# Tuning a minibinder against a cupin domain-containing protein

The target is a cupin domain-containing protein from the Terrabacteria group.

Target sequence: MSIHLDDMPVEIDQGDLQTRYLELGGMSIRYVRVPAGADMAPLLKGLPDDRCPSPHWGIVLTGALNVVHGDGSTETATAGSVYYWPPGHTATTEEPAEFIEVGPVEEMRQFYQHVRAMFSTHEEYEERS

Starting binder: QNYDDLTPSEREQDKILQTVFLGGNSEKSFKKTEKYIKKVKNPKNRAFGQRALAYQKKYHEEKLAKEQQ

In silico complex, binder last:
Amino acid sequence: MSIHLDDMPVEIDQGDLQTRYLELGGMSIRYVRVPAGADMAPLLKGLPDDRCPSPHWGIVLTGALNVVHGDGSTETATAGSVYYWPPGHTATTEEPAEFIEVGPVEEMRQFYQHVRAMFSTHEEYEERS
Amino acid sequence: QNYDDLTPSEREQDKILQTVFLGGNSEKSFKKTEKYIKKVKNPKNRAFGQRALAYQKKYHEEKLAKEQQ
Repeated sequence: MSIHLDDMPVEIDQGDLQTRYLELGGMSIRYVRVPAGADMAPLLKGLPDDRCPSPHWGIVLTGALNVVHGDGSTETATAGSVYYWPPGHTATTEEPAEFIEVGPVEEMRQFYQHVRAMFSTHEEYEERS
Repeated sequence: QNYDDLTPSEREQDKILQTVFLGGNSEKSFKKTEKYIKKVKNPKNRAFGQRALAYQKKYHEEKLAKEQQ
């Protein structure tokens, strides 16, 4: 089965930010268009339990992603780059970028569960766990 | 994302988180994100979004302060 990018279900459409999302074969597949100056460092760097549950595979379509890994090493993935980033990385953009990101659904769910807990009240978090 | 395993509230929270953290850190971007959060009808999830946006703004302010040194 294949799907054209333009036919992927829109998840978020907020001007210069767009995401499209679907799950295929146990994998989370997301198209992302981000503005200049996006910074995912606070939430994409490792969680308090020292484990980010989700590695990411992807391809940069336009622009570039500036990445800092958990060991402090850095890389820039430019348009055309196919990447693999183990858990614990962060990413920023200086210019607008588009990329497709793939990760296992179960590990992505665990990641979002932890991030949701960061911004829930203490009582809300305990009732859900 | 397959939503079968998430409640409607959790799906909304995940969208809020993505909007906040992918939406950019300019003043214009923060205003767009705030406008989106104000339209969230569930008051618990609206408050959740306000907390996430405040966190991102604080991180950005601290980053700018370090860059001015």

All structures and effects on binding described here are computed predictions, not measurements.

## Trial 1: Lys44Glu

Lys44, in the binder's helix 3, rests against target Glu124. Reversing its charge leaves predicted binding about the same. Glu44 has no steady partner, suggesting that the original contact adds little. The starting design remains the parent, the best design so far, on which the next edit is made.

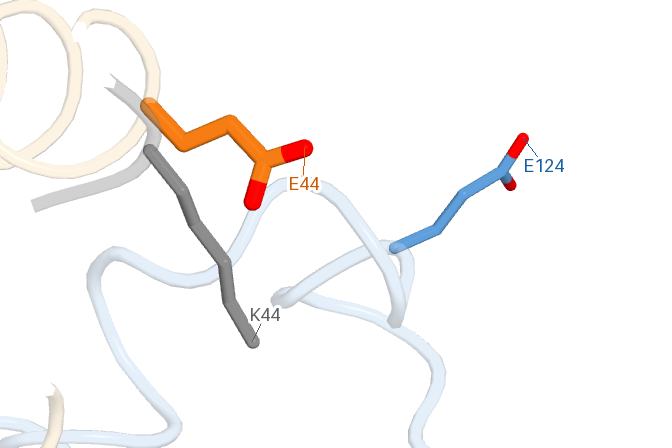
Lys44Glu, with the old side chain in gray, the new one in orange and target Glu124 in blue. These views use one predicted model apiece and draw its polar contacts as dashes; the description keeps to bonds found in a majority of the models.

## Trial 2: Asn2Tyr

Asn2, in the binder's N-terminal loop, makes a backbone hydrogen bond to target Glu23. Tyrosine is predicted to strengthen binding, and this design becomes the parent.

Tyr2 keeps that bond, lies against target Met108 and Arg109, and hydrogen-bonds to target Arg116. Binder Tyr3 and Gln18 also gain hydrogen bonds, to target Glu11 and Thr19 respectively. A ring tipped with a hydroxyl offers both packing and polar contact, which may anchor the loop.

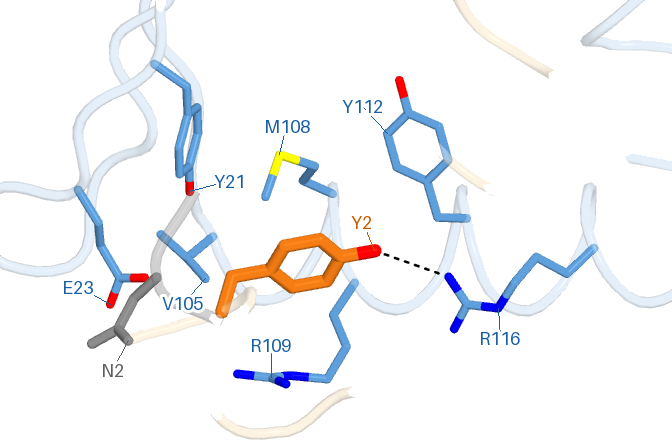
Asn2Tyr with target Glu23, Met108, Arg109 and Arg116.

## Trial 3: Ala52Arg

The small Ala52 in binder helix 3 touches target Phe119. With arginine, computed binding goes down sharply, so the edit is dropped. Arg52 still meets Phe119, but binder Leu17 and Phe21 both lose contact with that ring. The long, charged side chain probably disrupts a closely fitted hydrophobic cluster.

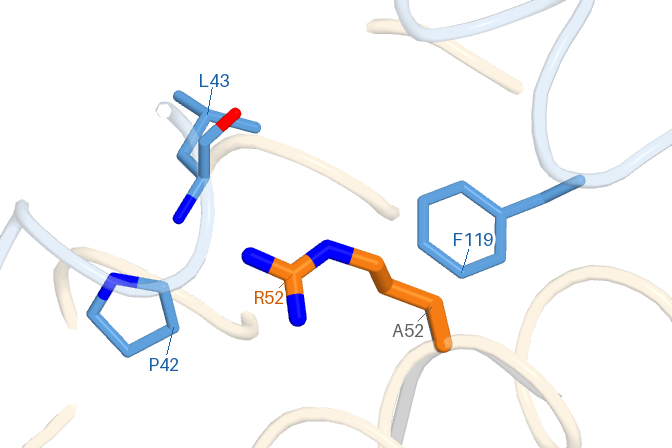
Ala52Arg beside target Pro42, Leu43 and Phe119.

## Trial 4: Tyr2Trp

The parent's Tyr2 contacts target Glu23, Met108, Arg109 and Arg116. Tryptophan reduces predicted binding, so tyrosine stays. On the target, Trp2 keeps Glu23 and Arg109 and reaches Tyr21 and Tyr112, but loses Met108 and the hydrogen bond to Arg116. A larger ring apparently cannot replace tyrosine's shape and hydroxyl.

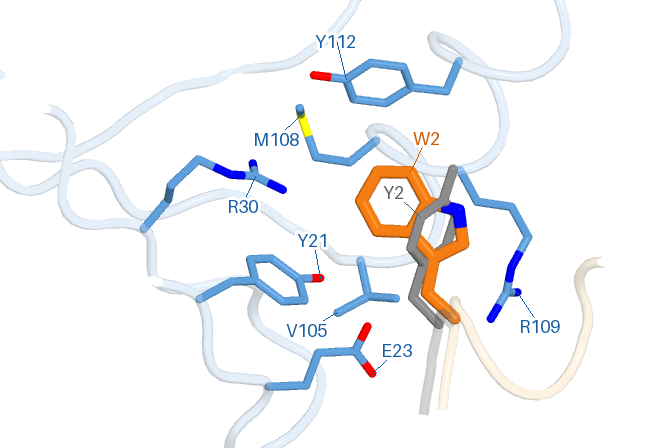
Tyr2Trp with target Tyr21, Glu23, Met108, Arg109 and Tyr112.

## Trial 5: Gly23Ala

Gly23 in binder helix 1 only grazes target Leu17 and Pro35. Predicted binding is essentially unchanged with alanine, and the parent stands. Ala23 also brushes target Ala38, but its methyl group probably buries too little surface to matter.

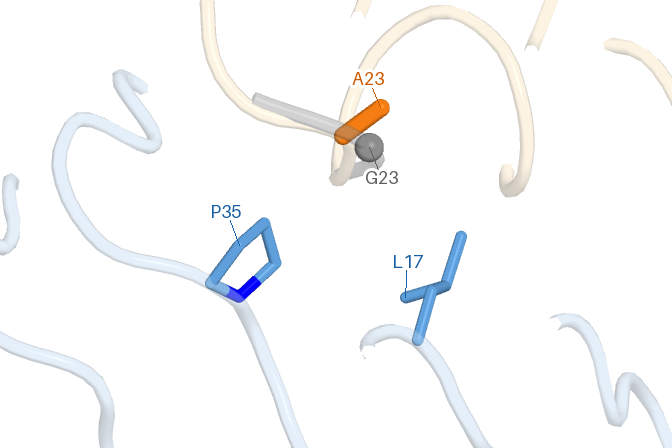
Gly23Ala near target Leu17 and Pro35.

## Trial 6: Tyr2Leu

Leucine replaces the binder loop's Tyr2, whose side chain reaches target Met108, Arg109 and Arg116. The edit is predicted to weaken binding and is discarded. Leu2 retains only the backbone bond to target Glu23, and neighboring binder Tyr3 lets go of target Glu11. Hydrophobicity alone seems insufficient here.

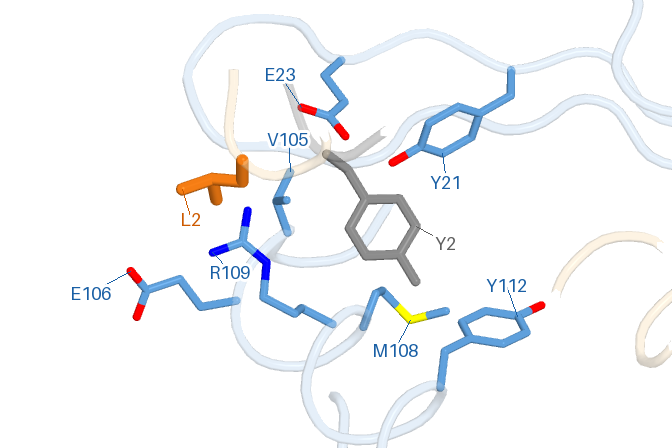
Tyr2Leu with target Glu23, Met108 and Arg109.

## Trial 7: Leu22Met

Leu22 in binder helix 1 sits on a nonpolar patch of target Leu17, Val34 and Met40. Computed binding holds about steady with methionine, so leucine remains. Met22 trades target Met40 for Val32, which looks like an even exchange of hydrophobic contacts.

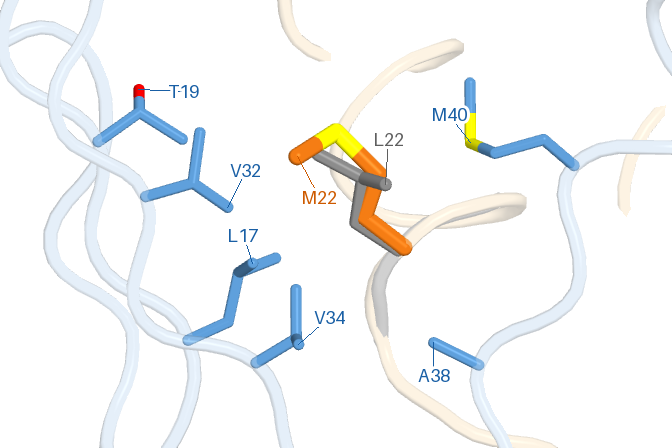
Leu22Met among target Leu17, Val32, Val34 and Met40.

## Trial 8: Arg51His

Arg51 in binder helix 3 leans on target Phe119, hydrogen-bonds to its backbone and forms a salt bridge with target Glu124. Histidine makes little difference to predicted binding and is not kept. His51 loses both polar links but still presses against Phe119, hinting that the packing matters more.

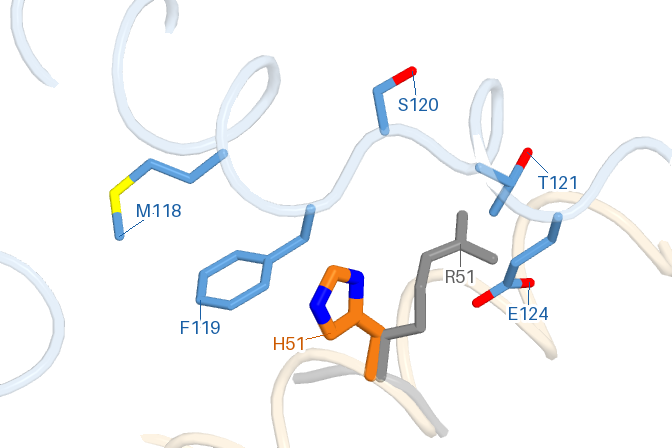
Arg51His beside target Phe119 and Glu124.

## Trial 9: Asn25Glu

Asn25, in the loop after binder helix 1, hydrogen-bonds to the backbone of target Gly37. Predicted binding stays level with glutamate, and the parent is retained. Glu25 loses the bond and sits near the similarly charged target Asp39. Exposure to water may soften both costs.

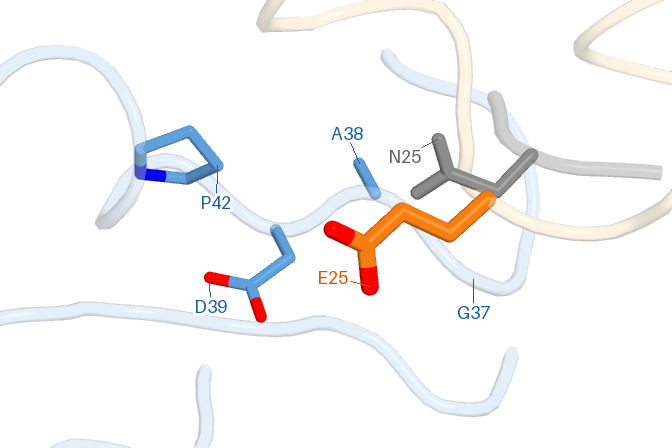
Asn25Glu near target Gly37 and Asp39.

## Trial 10: Tyr59Phe

Tyr59 in binder helix 3 covers target Ala41 and Pro42. Removing its hydroxyl hardly moves computed binding, so the edit is set aside. Phe59 keeps both contacts and adds target Lys45, suggesting that the hydroxyl is dispensable.

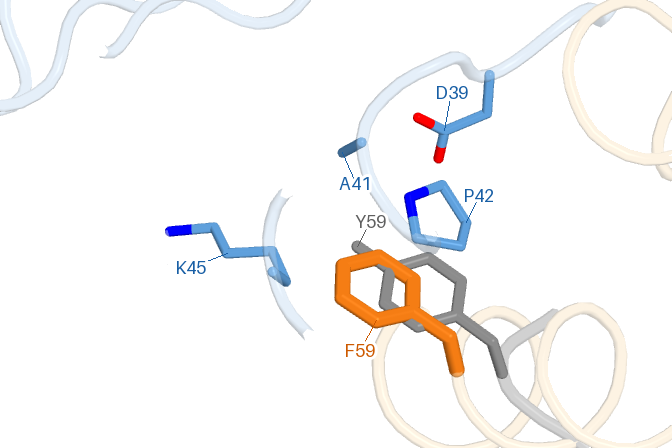
Tyr59Phe with target Ala41, Pro42 and Lys45.

## Trial 11: Gln1Ser

Gln1, at the binder's N-terminal tip, lies against target Glu23. With serine, predicted binding is improved, and Ser1 joins Tyr2 in the new parent. The shorter side chain scarcely reaches Glu23, while binder Glu10 loses contact with target Arg128 and binder Asn25 loses its hydrogen bond to target Gly37. These contacts do not explain the gain.

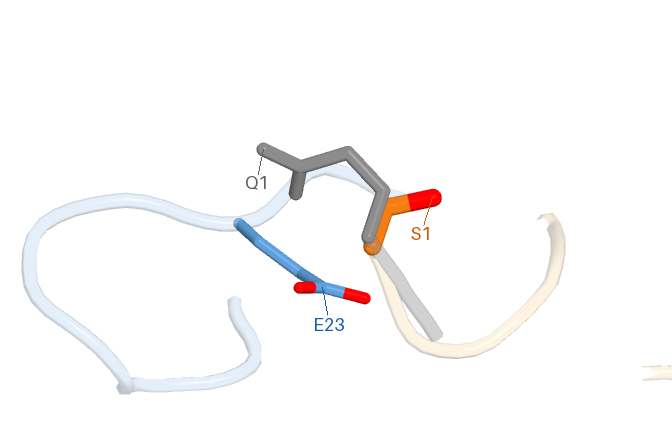
Gln1Ser next to target Glu23.

## Trial 12: Tyr55Phe

Tyr55 in binder helix 3 nestles against target Pro42, Met118 and Phe119 and hydrogen-bonds to the Pro42 backbone. Phenylalanine gives about the same predicted binding, leaving the parent in place. Phe55 loses the bond but preserves the packing, so the ring probably does most of the work.

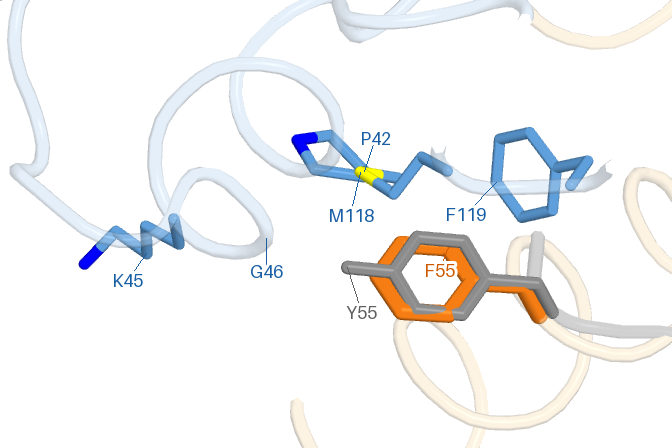
Tyr55Phe with target Pro42, Met118 and Phe119.

## Trial 13: Arg51Leu

Binder Arg51 engages target Phe119 and Glu124 from helix 3. Computed binding goes down with leucine, so arginine stays. Leu51 loses the polar links, as histidine does, but also nearly loses touch with Phe119. That missing packing may be the difference, although the two edits are made on different parents.

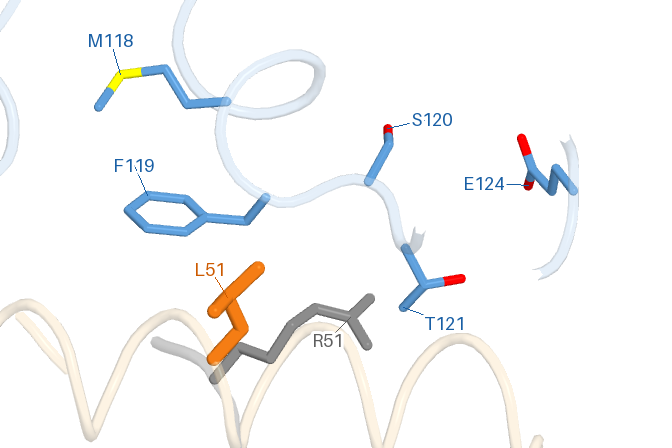
Arg51Leu beside target Phe119 and Glu124.

## Trial 14: Tyr59Met

In the current parent, Tyr59 of helix 3 rests on target Pro42. Methionine leaves predicted binding roughly unchanged and is not carried forward. Met59 holds the same contact, so this position seems not to need an aromatic ring.

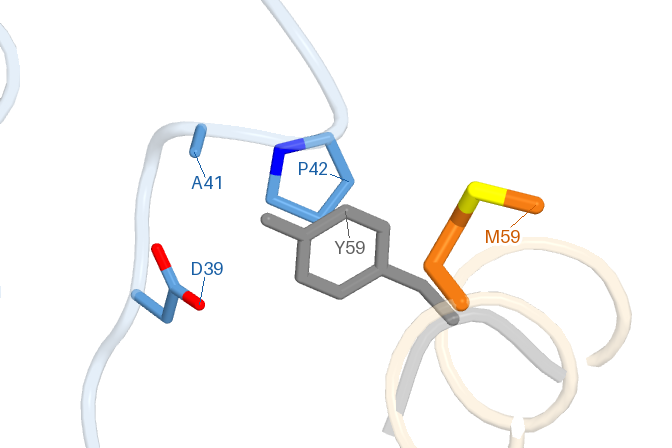
Tyr59Met near target Asp39, Ala41 and Pro42.

## Trial 15: Thr19Ile + Tyr55Phe

Thr19 in binder helix 1 touches target Leu17, while binder Tyr55 meets target Pro42, Met118 and Phe119. Together the edits have no clear effect on computed binding, and neither is kept.

Ile19 adds contacts with target Ile12 and Gln14, and Phe55 again packs without its hydrogen bond. Since Tyr55Phe alone is also neutral, isoleucine's extra reach appears to bring no net benefit.

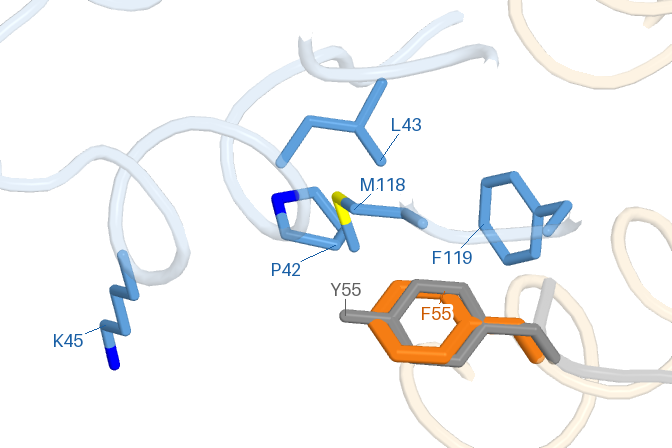
The Tyr55Phe edit of this pair, with target Pro42, Met118 and Phe119.

## Trial 16: Asp14Thr + Ala52Val

Asp14 in binder helix 1 touches target Tyr112 and forms a salt bridge with target Arg116, while binder Ala52 sits against target Phe119. The pair is predicted to weaken binding and is dropped.

Thr14 replaces the salt bridge with a hydrogen bond, and Val52 still contacts Phe119. Lost charge pairing, crowding by the branched valine, or both could be responsible, since neither edit is tested alone.

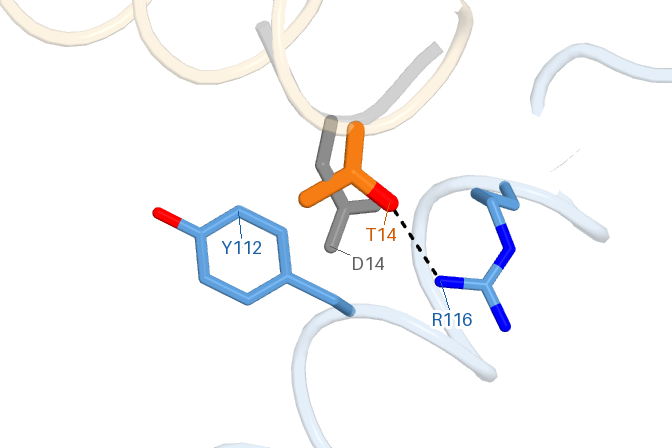
The Asp14Thr edit of this pair, with target Tyr112 and Arg116.

## Trial 17: Lys15Val + Lys44Glu

Lys15 in binder helix 1 only skims target Glu11 and Ile12. In this parent, Lys44 of helix 3 forms a salt bridge with target Glu127. Computed binding goes up with the pair, and both edits are kept.

Val15 settles against target Ile12, a good nonpolar match. Glu44 touches target Glu124 but brings its negative charge close to Glu127. Lys44Glu alone is neutral in trial 1, which points toward valine as the contributor, but the parent differs and Lys15Val is never tested alone.

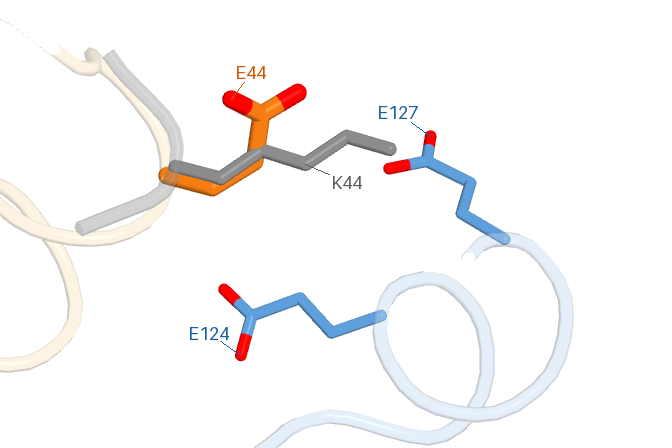
The Lys44Glu edit of this pair, with target Glu124 and Glu127.

## The resulting design

The best design overall carries Gln1Ser + Asn2Tyr + Lys15Val + Lys44Glu. Its predicted binding is greatly improved over the start, and its interface is modelled with confidence.

Final binder: SYYDDLTPSEREQDVILQTVFLGGNSEKSFKKTEKYIKKVKNPENRAFGQRALAYQKKYHEEKLAKEQQ

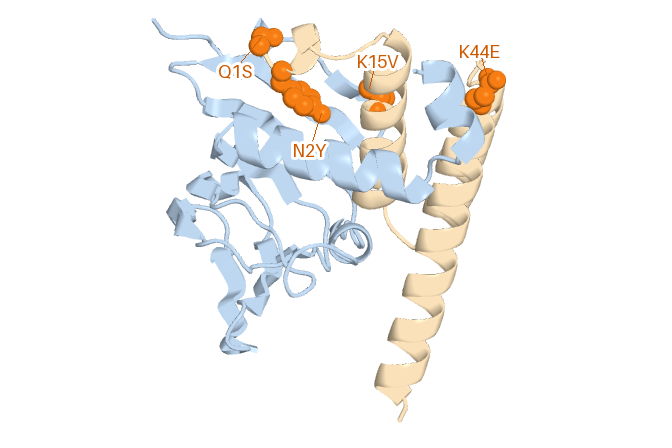
The final complex, with the target in pale blue, the binder in pale orange and side chains that differ from the start as orange spheres.

## What this target wants from a binder

The predictions favor a snug cluster around target Phe119, built from binder Leu17, Phe21, Phe48, Arg51, Ala52 and Tyr55. Position 52 does best with small alanine, position 51 accepts arginine or histidine, and position 55 takes tyrosine or phenylalanine.

Tyrosine is the preferred residue among those tried at binder position 2, where it packs against a target helix and hydrogen-bonds to target Arg116. Binder Asp14 pairs with that same arginine. Nonpolar side chains suit binder positions 22 and 59, and possibly 15. Serine is favored over glutamine at position 1, for no evident reason.

The predictions argue most strongly against arginine at binder position 52. They also disfavor leucine at 51, leucine or tryptophan in place of Tyr2, and the combination Asp14Thr + Ala52Val.